Designing a minibinder against bacterial ribulose-phosphate 3-epimerase

The surface that the binder covers on ribulose-phosphate 3-epimerase, an enzyme of the pentose phosphate pathway, is made mostly of loops. It offers nonpolar side chains, several glutamates and exposed backbone groups that can form hydrogen bonds. The binder has 63 residues and three helices.

Target sequence: MPSAQRRKVAASILSADHAYLADQIKLVEEHVELIHIDCMDAHFVPVLSVGPVVVEAVRRVTALPLHCHLMVERPDALFEDFARAGADIVTSHVEAVEDPAKVVRKAGDLGMRAGLALNPETGVDAVVPHLESLDRVLVMSVHPGWAGQEFLDGALPKIEQVRREIDRQGLAVEVEVDGGINERTGPKCLEAGATVLAAASSIFKAARPGEAARRLAALAREES

Starting binder: GRLSFTAAEQRRLQPKVVAFQREFMASGGKTNEEFRAAAEKVEDPELREILGLPPPLDAAARQ

Predicted complex (target, then binder):
Amino acid sequence: MPSAQRRKVAASILSADHAYLADQIKLVEEHVELIHIDCMDAHFVPVLSVGPVVVEAVRRVTALPLHCHLMVERPDALFEDFARAGADIVTSHVEAVEDPAKVVRKAGDLGMRAGLALNPETGVDAVVPHLESLDRVLVMSVHPGWAGQEFLDGALPKIEQVRREIDRQGLAVEVEVDGGINERTGPKCLEAGATVLAAASSIFKAARPGEAARRLAALAREES
Amino acid sequence: GRLSFTAAEQRRLQPKVVAFQREFMASGGKTNEEFRAAAEKVEDPELREILGLPPPLDAAARQ
């Protein structure tokens, strides 16, 4: 029996109107499987964004899983705060840590699932040794650190490489793709082997965010 | 140019990458074409390589 791996959409609140964050989440939450929260420190990436205070607020608004994407130096130093705030999944960049295995273990010790993220230029070999312990690999399809960038096609062969290695090892690790995701680029990522599409502006900057989320989710279901 | 970099290599170069990205944003840059055009002006060979570019024209003239 072929195991149908469910394809998922994560709504990234980076492009939501944060003055009305609860309302923004309510517009989309019935159509997506996760909320994706981009945490940036202005050191690992050029921009400062949000942290545990916002995560706690989002936790009060929705029961969806919260995936915190940490674009920060020394991400594991913040894990206690993210766990307390209600994060379900915390993803660290391999470029920000010297010992990914230690970082992944710390997330687990605090009751969170762990992910590892790759910048566009970082090779897949950085995550391959750790796949067995991961909830997900996050493949950046833009340079991390600001919204509205165009999708980088170079992410597609990287998604394929990660998917192939996950399958070779017989693992149930998600491949999430973040950056420039919309109705045109999403299907390409799914075909390459992605299982989670993280979309920000294509959802929250749309005239009707709920409809945009629904359409992207429908595309993900069709590729499943 | 290289197809990929190790995490250690990227970590070492990250401060330069962030400085470049910050200047790109400050200049109003948005598109991939604009990013490549800005990257083409970079002289540092290691930074050019991690940005996906060949060596600078002066260094390339010594090819």

Every structure and outcome here is a prediction model's assessment of the interface, and none is a laboratory measurement.

The binder's first helix runs from target Val94 and Glu95 across the target loop bearing Phe44, Val45 and Pro46. Its second helix meets target His143 and Glu150, and its third reaches target Glu121. Each variant is made from, and compared with, the working design, meaning the best so far.

We begin with histidine in place of Phe35, a second-helix residue that rests against target His143. The variant ranks lower. It cannot be placed reliably on the target, so we can only infer that a smaller, more polar ring suits this spot less well.

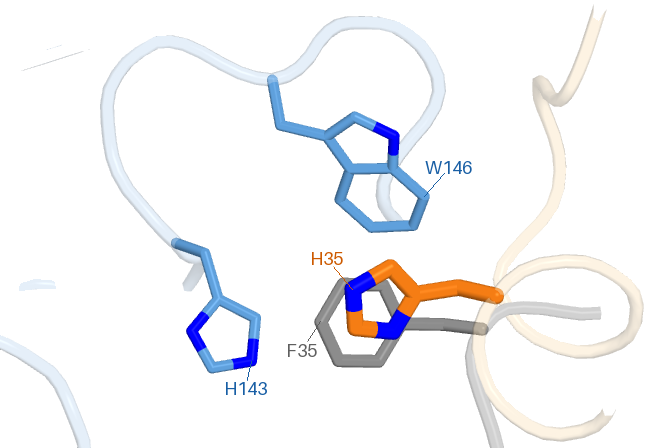
Histidine (orange) in place of binder Phe35 (gray), with target His143 and Trp146 in blue. Each close-up shows one of several predicted models, with close polar atoms joined by dashes; only those that persist from model to model count as bonds in the text.

Next comes methionine in place of Ile50, which leans on target Glu121 from the third helix. The substitution is predicted to be tolerated, without a gain, so isoleucine stays. The new contacts are uncertain, but a branched side chain seems unnecessary.

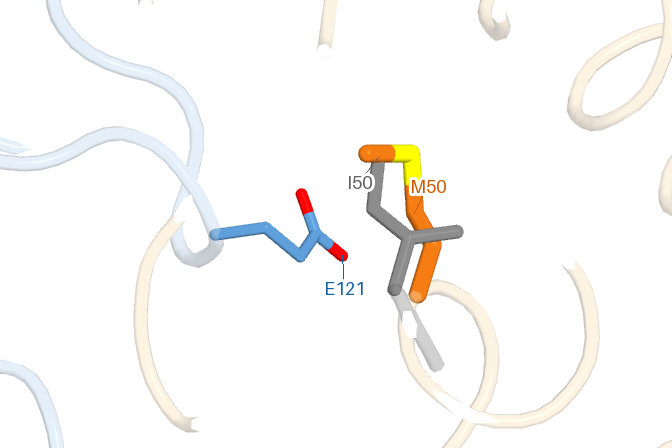
Methionine in place of binder Ile50, beside target Glu121.

One variant pairs glycine in place of Val18 with methionine in place of Thr31. The valine sits against target Val45 and Pro46, while the threonine, in a loop, has no consistent partner. Predicted affinity falls. No dependable bound arrangement emerges. Glycine removes a nonpolar side chain and tends to loosen helices, a plausible cause, although the methionine may share the blame.

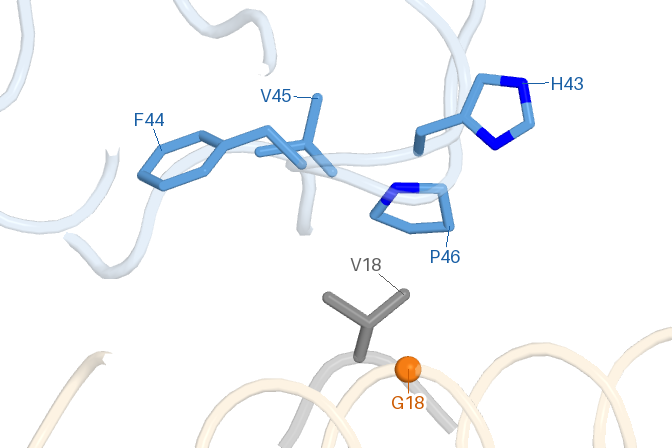
Glycine in place of binder Val18, with target His43, Phe44, Val45 and Pro46.

Valine in place of Ile50 shortens the side chain lying against target Glu121. The ranking is about the same, and the working design stands. Valine only grazes the glutamate, and binder Met25 loses touch with target Val47, which suggests that neither contact contributes much.

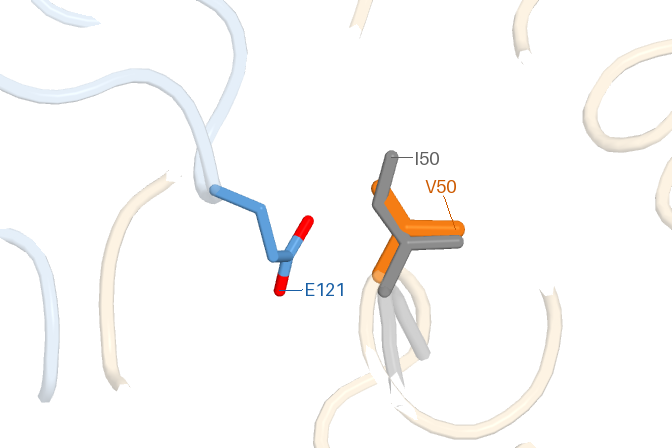
Valine in place of binder Ile50, beside target Glu121.

In the first helix, methionine in place of Gln21 alters a residue nestled against target Pro46 and Trp146. Predicted affinity holds level, and glutamine is retained. The variant's placement is uncertain, but the glutamine's amide appears dispensable beside these rings.

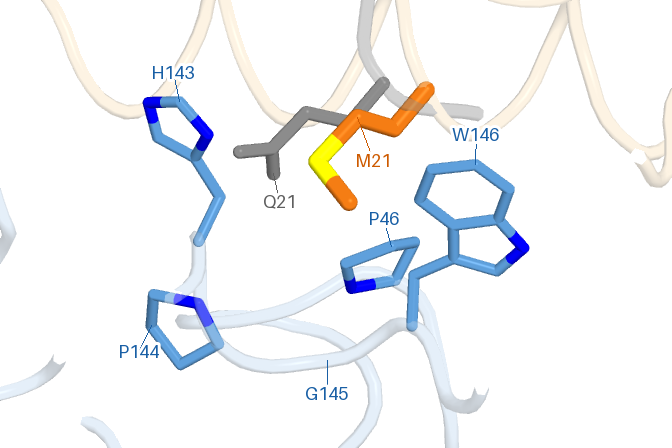
Methionine in place of binder Gln21, near target Pro46, His143 and Trp146.

Now consider tyrosine in place of Pro55, a third-helix residue with no lasting target contact. The result is a large predicted gain, and this becomes the working design. Tyr55 hydrogen-bonds to target His143 and lies against both that histidine and target Leu152. Binder Leu53 and Pro54 now reach target Glu121, and Pro54 also meets target Pro120. Meanwhile, packing is lost between binder Phe5 and target Glu121, and between binder Met25 and target Val47. Tyrosine probably fits because it offers a ring to the leucine and a hydroxyl to the histidine. Removing a proline may also let the helix settle closer.

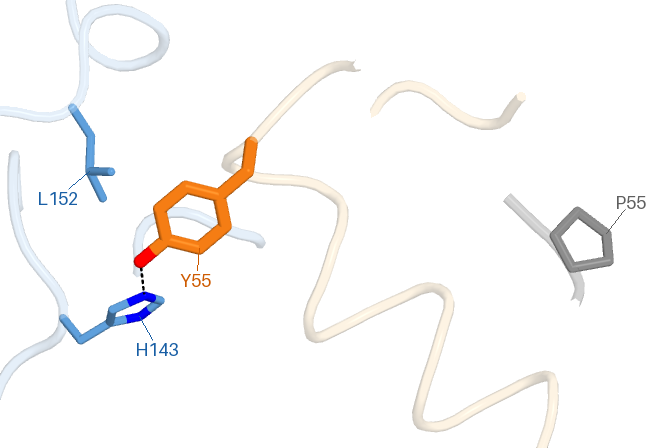
Tyrosine in place of binder Pro55, with target His143 and Leu152 and the earlier binder laid onto the new pose.

Serine in place of Gln10 trims a first-helix residue that now touches target Glu95 and Asn119 and hydrogen-bonds to target Glu121 and Thr122. The variant ranks higher, so Ser10 joins Tyr55 in the working design. Serine keeps the contact with Glu95 and the bond to Thr122. Binder Gln14 gains a hydrogen bond to target Asn119, while binder Pro54 leaves target Glu121. A likely reading is that the shorter side chain leaves room for its neighbour to engage the target.

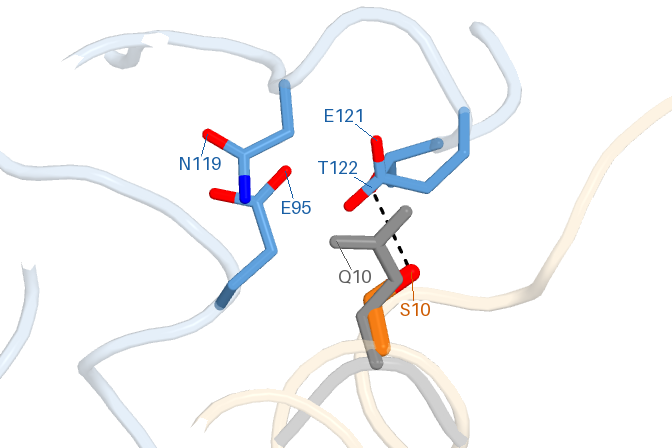
Serine in place of binder Gln10, with target Glu95, Asn119, Glu121 and Thr122.

The next variant has arginine in place of Gln14 and aspartate in place of Asn32. Besides bonding to target Asn119, Gln14 rests on target Phe44 and hydrogen-bonds to its backbone. Asn32, in the second helix, lies against target Glu150 and hydrogen-bonds with it. Together they give a predicted loss. Arg14 keeps the Phe44 contacts and trades the Asn119 bond for a salt bridge with target Glu121. Asp32 bonds to the backbone of Glu150 but brings like charges together, and binder Phe35 shifts from target His143 to Trp146. Repulsion is a reasonable suspect, though this pair alone cannot establish it.

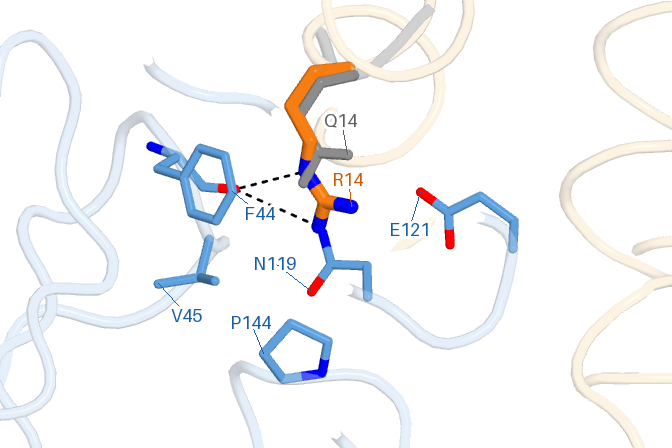
Arginine in place of binder Gln14, with target Phe44, Asn119 and Glu121.

Tryptophan in place of Arg11 and leucine in place of Arg22 change the first helix together. Arg11 lies along target Glu95 and Glu98, and Arg22 touches target Pro46 and hydrogen-bonds to the backbone of target Ala42. Predicted affinity falls sharply. The complex is too uncertain to read. Possible causes include the bulk of tryptophan, leucine's inability to make a side-chain hydrogen bond, and the loss of positive charge near an acidic surface.

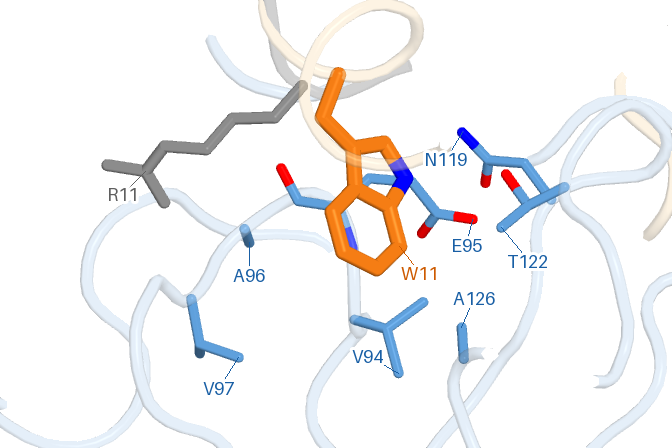
Tryptophan in place of binder Arg11, laid onto the earlier design's pose, near target Val94, Glu95 and Val97.

Arginine in place of Gln14 now appears alone, at the position serving target Phe44 and Asn119. It is predicted to be tolerated but brings no advance, so glutamine stays. The Phe44 contacts persist, and the salt bridge with target Glu121 seems to be an even exchange for the Asn119 bond.

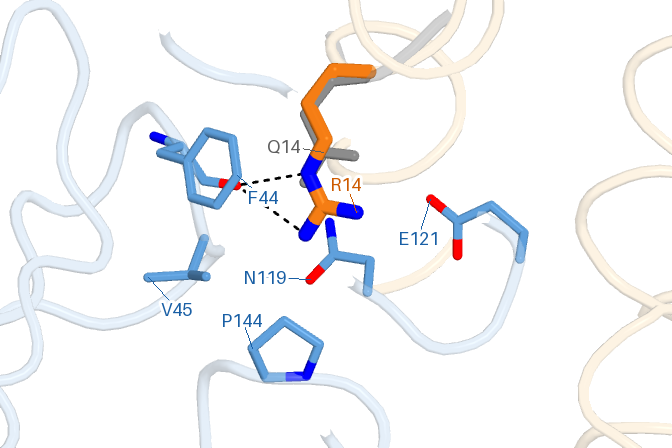
Arginine in place of binder Gln14, among target Phe44, Val45, Asn119 and Glu121.

Aspartate in place of Asn32, also alone, changes the hydrogen-bonding partner of target Glu150. This variant ranks lower. The hydrogen bonds and packing disappear, leaving negative charges close together, where they probably repel. The aspartate therefore likely accounts for the loss seen when it accompanies Arg14.

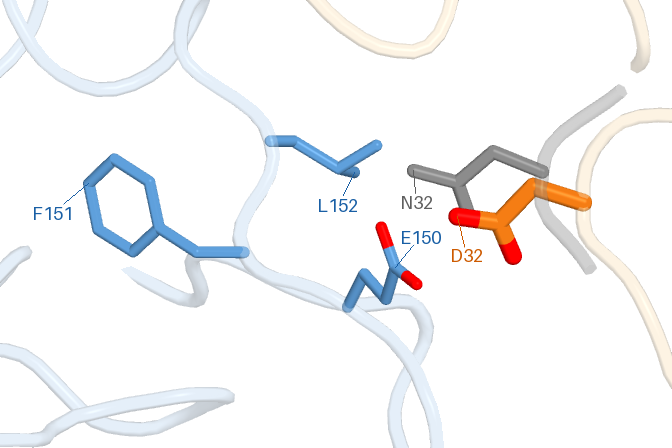
Aspartate in place of binder Asn32, with target Glu150, Phe151 and Leu152.

Another variant carries glutamine in place of Ser10 and serine in place of Tyr55. Ser10 engages target Glu95 and Thr122, and Tyr55 engages target His143 and Leu152. A large predicted loss follows. There is no trustworthy geometry to inspect, but the result agrees with the earlier preferences for serine at 10 and tyrosine at 55, both removed here.

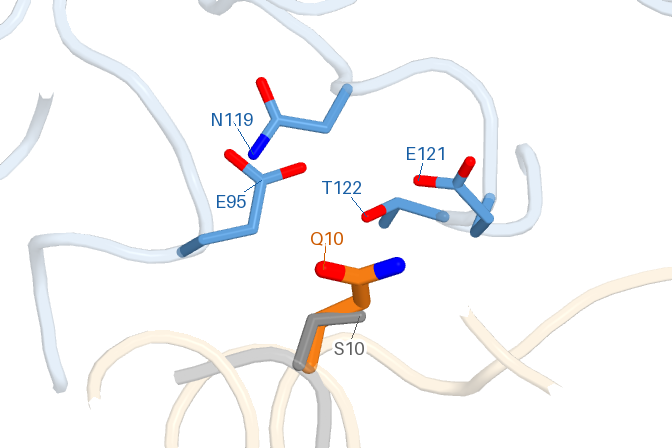
Glutamine in place of binder Ser10, with target Glu95, Asn119, Glu121 and Thr122.

Lysine in place of Arg22 exchanges one basic residue for another beside target Ala42 and Pro46. Predicted affinity is essentially unchanged, and arginine remains. Lysine makes the same backbone hydrogen bond and proline contact, suggesting that either long, positive donor can serve.

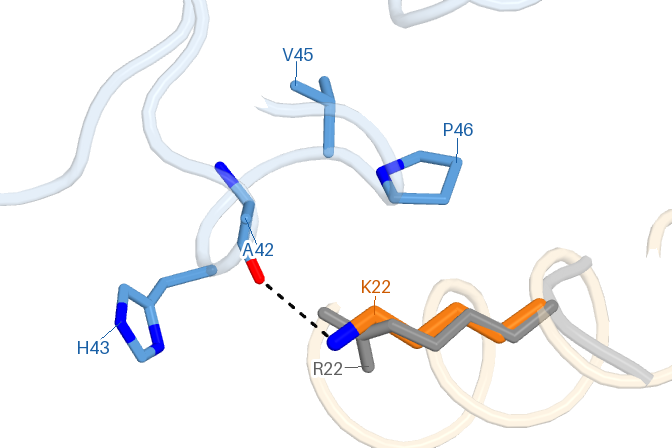
Lysine in place of binder Arg22, with target Ala42, His43, Val45 and Pro46.

Glutamine in place of Ser10 is then combined with leucine in place of Asn32, altering the hydrogen-bond partners of target Thr122 and Glu150 respectively. The pair is predicted to be very damaging. Its contacts cannot be assigned with confidence. Gln10 has already ranked below serine, and leucine may add to the cost because its side chain cannot hydrogen-bond, but it is not tested alone.

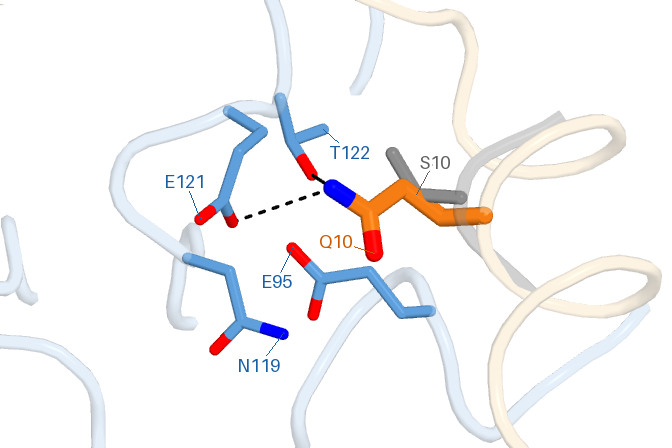
Glutamine in place of binder Ser10, facing target Glu95, Asn119, Glu121 and Thr122.

In the binder's opening loop, lysine in place of Ser4 lengthens a residue that only brushes target Glu121, Thr122 and Gly123. Predicted affinity falls. Lysine merely skims Glu121, forming no salt bridge. Farther away, binder Phe24 and Phe35 gain contact with target Trp146, but Phe35 leaves target His143, binder Tyr55 leaves target Leu152, and binder Asn32 loses its backbone hydrogen bond with target Glu150. The local contacts explain little, so a wider shift of the binder may be responsible.

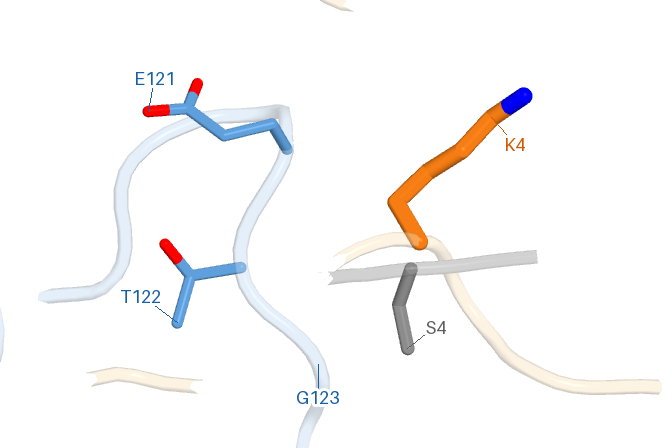
Lysine in place of binder Ser4, with target Glu121, Thr122 and Gly123.

Serine in place of Arg11 removes the long side chain lying along target Glu95 and Glu98. The variant ranks level with the working design and is not carried forward. Serine still touches Glu95 and adds a hydrogen bond to its backbone, which may compensate. Positive charge appears optional at this position.

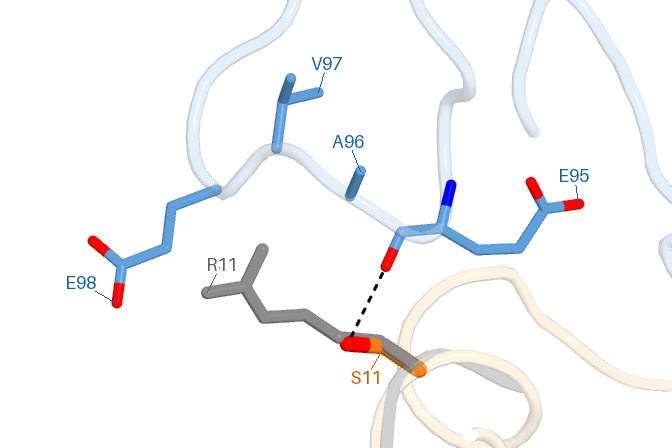
Serine in place of binder Arg11, with target Glu95, Ala96, Val97 and Glu98.

Asparagine in place of Ile50 puts a polar group where a nonpolar one meets target Glu121. There is no real predicted gain or loss, so isoleucine stays. Asparagine keeps the contact. Taken with methionine and valine, this implies an undemanding position.

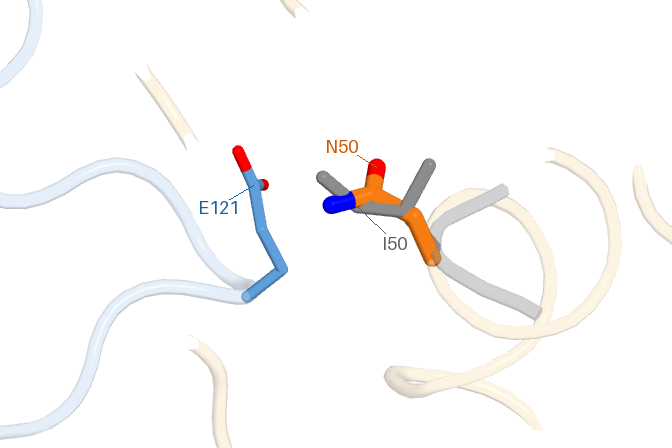
Asparagine in place of binder Ile50, beside target Glu121.

Now take aspartate in place of Asn32 together with arginine in place of Pro56. Asn32 hydrogen-bonds with target Glu150, while Pro56, in the third helix, has no regular target partner. Predicted affinity rises, and both substitutions enter the working design. Asp32 bonds to the backbone of Glu150, still close to its like charge, and Arg56 makes no persistent contact. New packing joins binder Val18 to target Phe44, binder Phe35 to target Trp146, and binder Pro54 to target Glu121. Since the aspartate alone ranks lower, the gain points to position 56, though direct contacts there do not explain it. Losing the proline may help the helix, or the positive charge may favor this acidic surface from a distance.

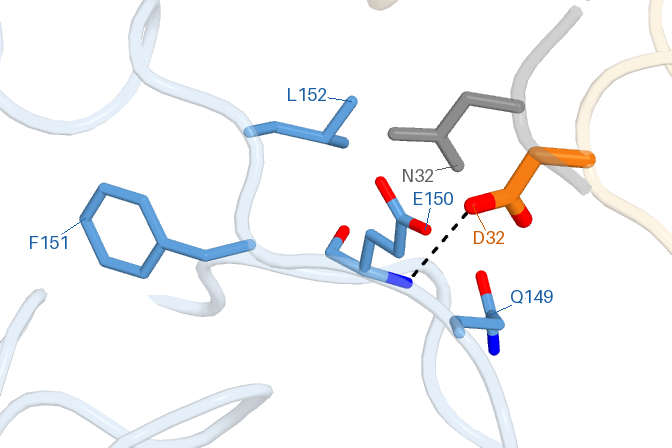
Aspartate in place of binder Asn32, with target Gln149, Glu150, Phe151 and Leu152.

This variant is the best overall. It carries Ser10, Asp32, Tyr55 and Arg56, ranks far above the starting binder, and has a confidently predicted interface.

Final binder: GRLSFTAAESRRLQPKVVAFQREFMASGGKTDEEFRAAAEKVEDPELREILGLPYRLDAAARQ

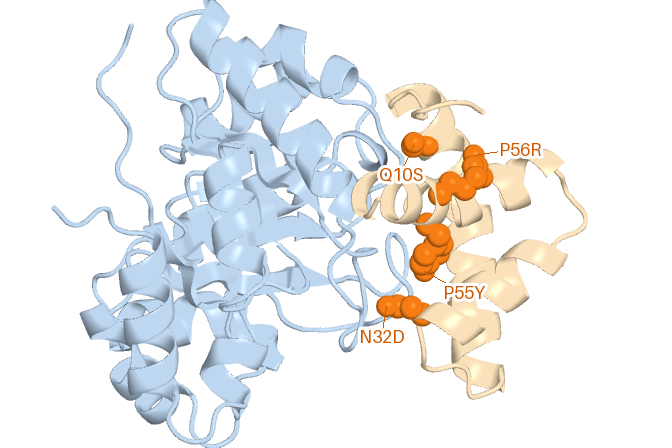
The whole final complex, with the target pale blue, the binder pale orange and the side chains that differ from the start as orange spheres.

The predictions favor a binder that combines packing with hydrogen bonds to the target's loops. The clearest preferences are tyrosine at binder position 55, against target His143 and Leu152, and a small hydrogen-bonding serine at 10, beside target Thr122. Arginine is favored over proline at 56, at least alongside Asp32. Binder position 14 accepts glutamine or arginine to reach the backbone of target Phe44, position 22 accepts arginine or lysine for that of target Ala42, and position 35 prefers phenylalanine to histidine. Binder Val18, Gln21 and Met25 cover the nonpolar patch around target Val45, Pro46 and Trp146, and binder Phe5 pairs its backbone with target Glu121 and Gly123, though their individual worth is unsettled. Binder position 50 is permissive, and 11 tolerates serine.

The predictions discourage lysine at binder position 4 and, on its own, aspartate at 32 facing target Glu150, where a neutral hydrogen-bonding side chain looks safer. Glycine at 18, methionine at 31, tryptophan at 11, serine at 55 and leucine at 22 or 32 also deserve caution, although each appears only as half of a lower-ranking pair.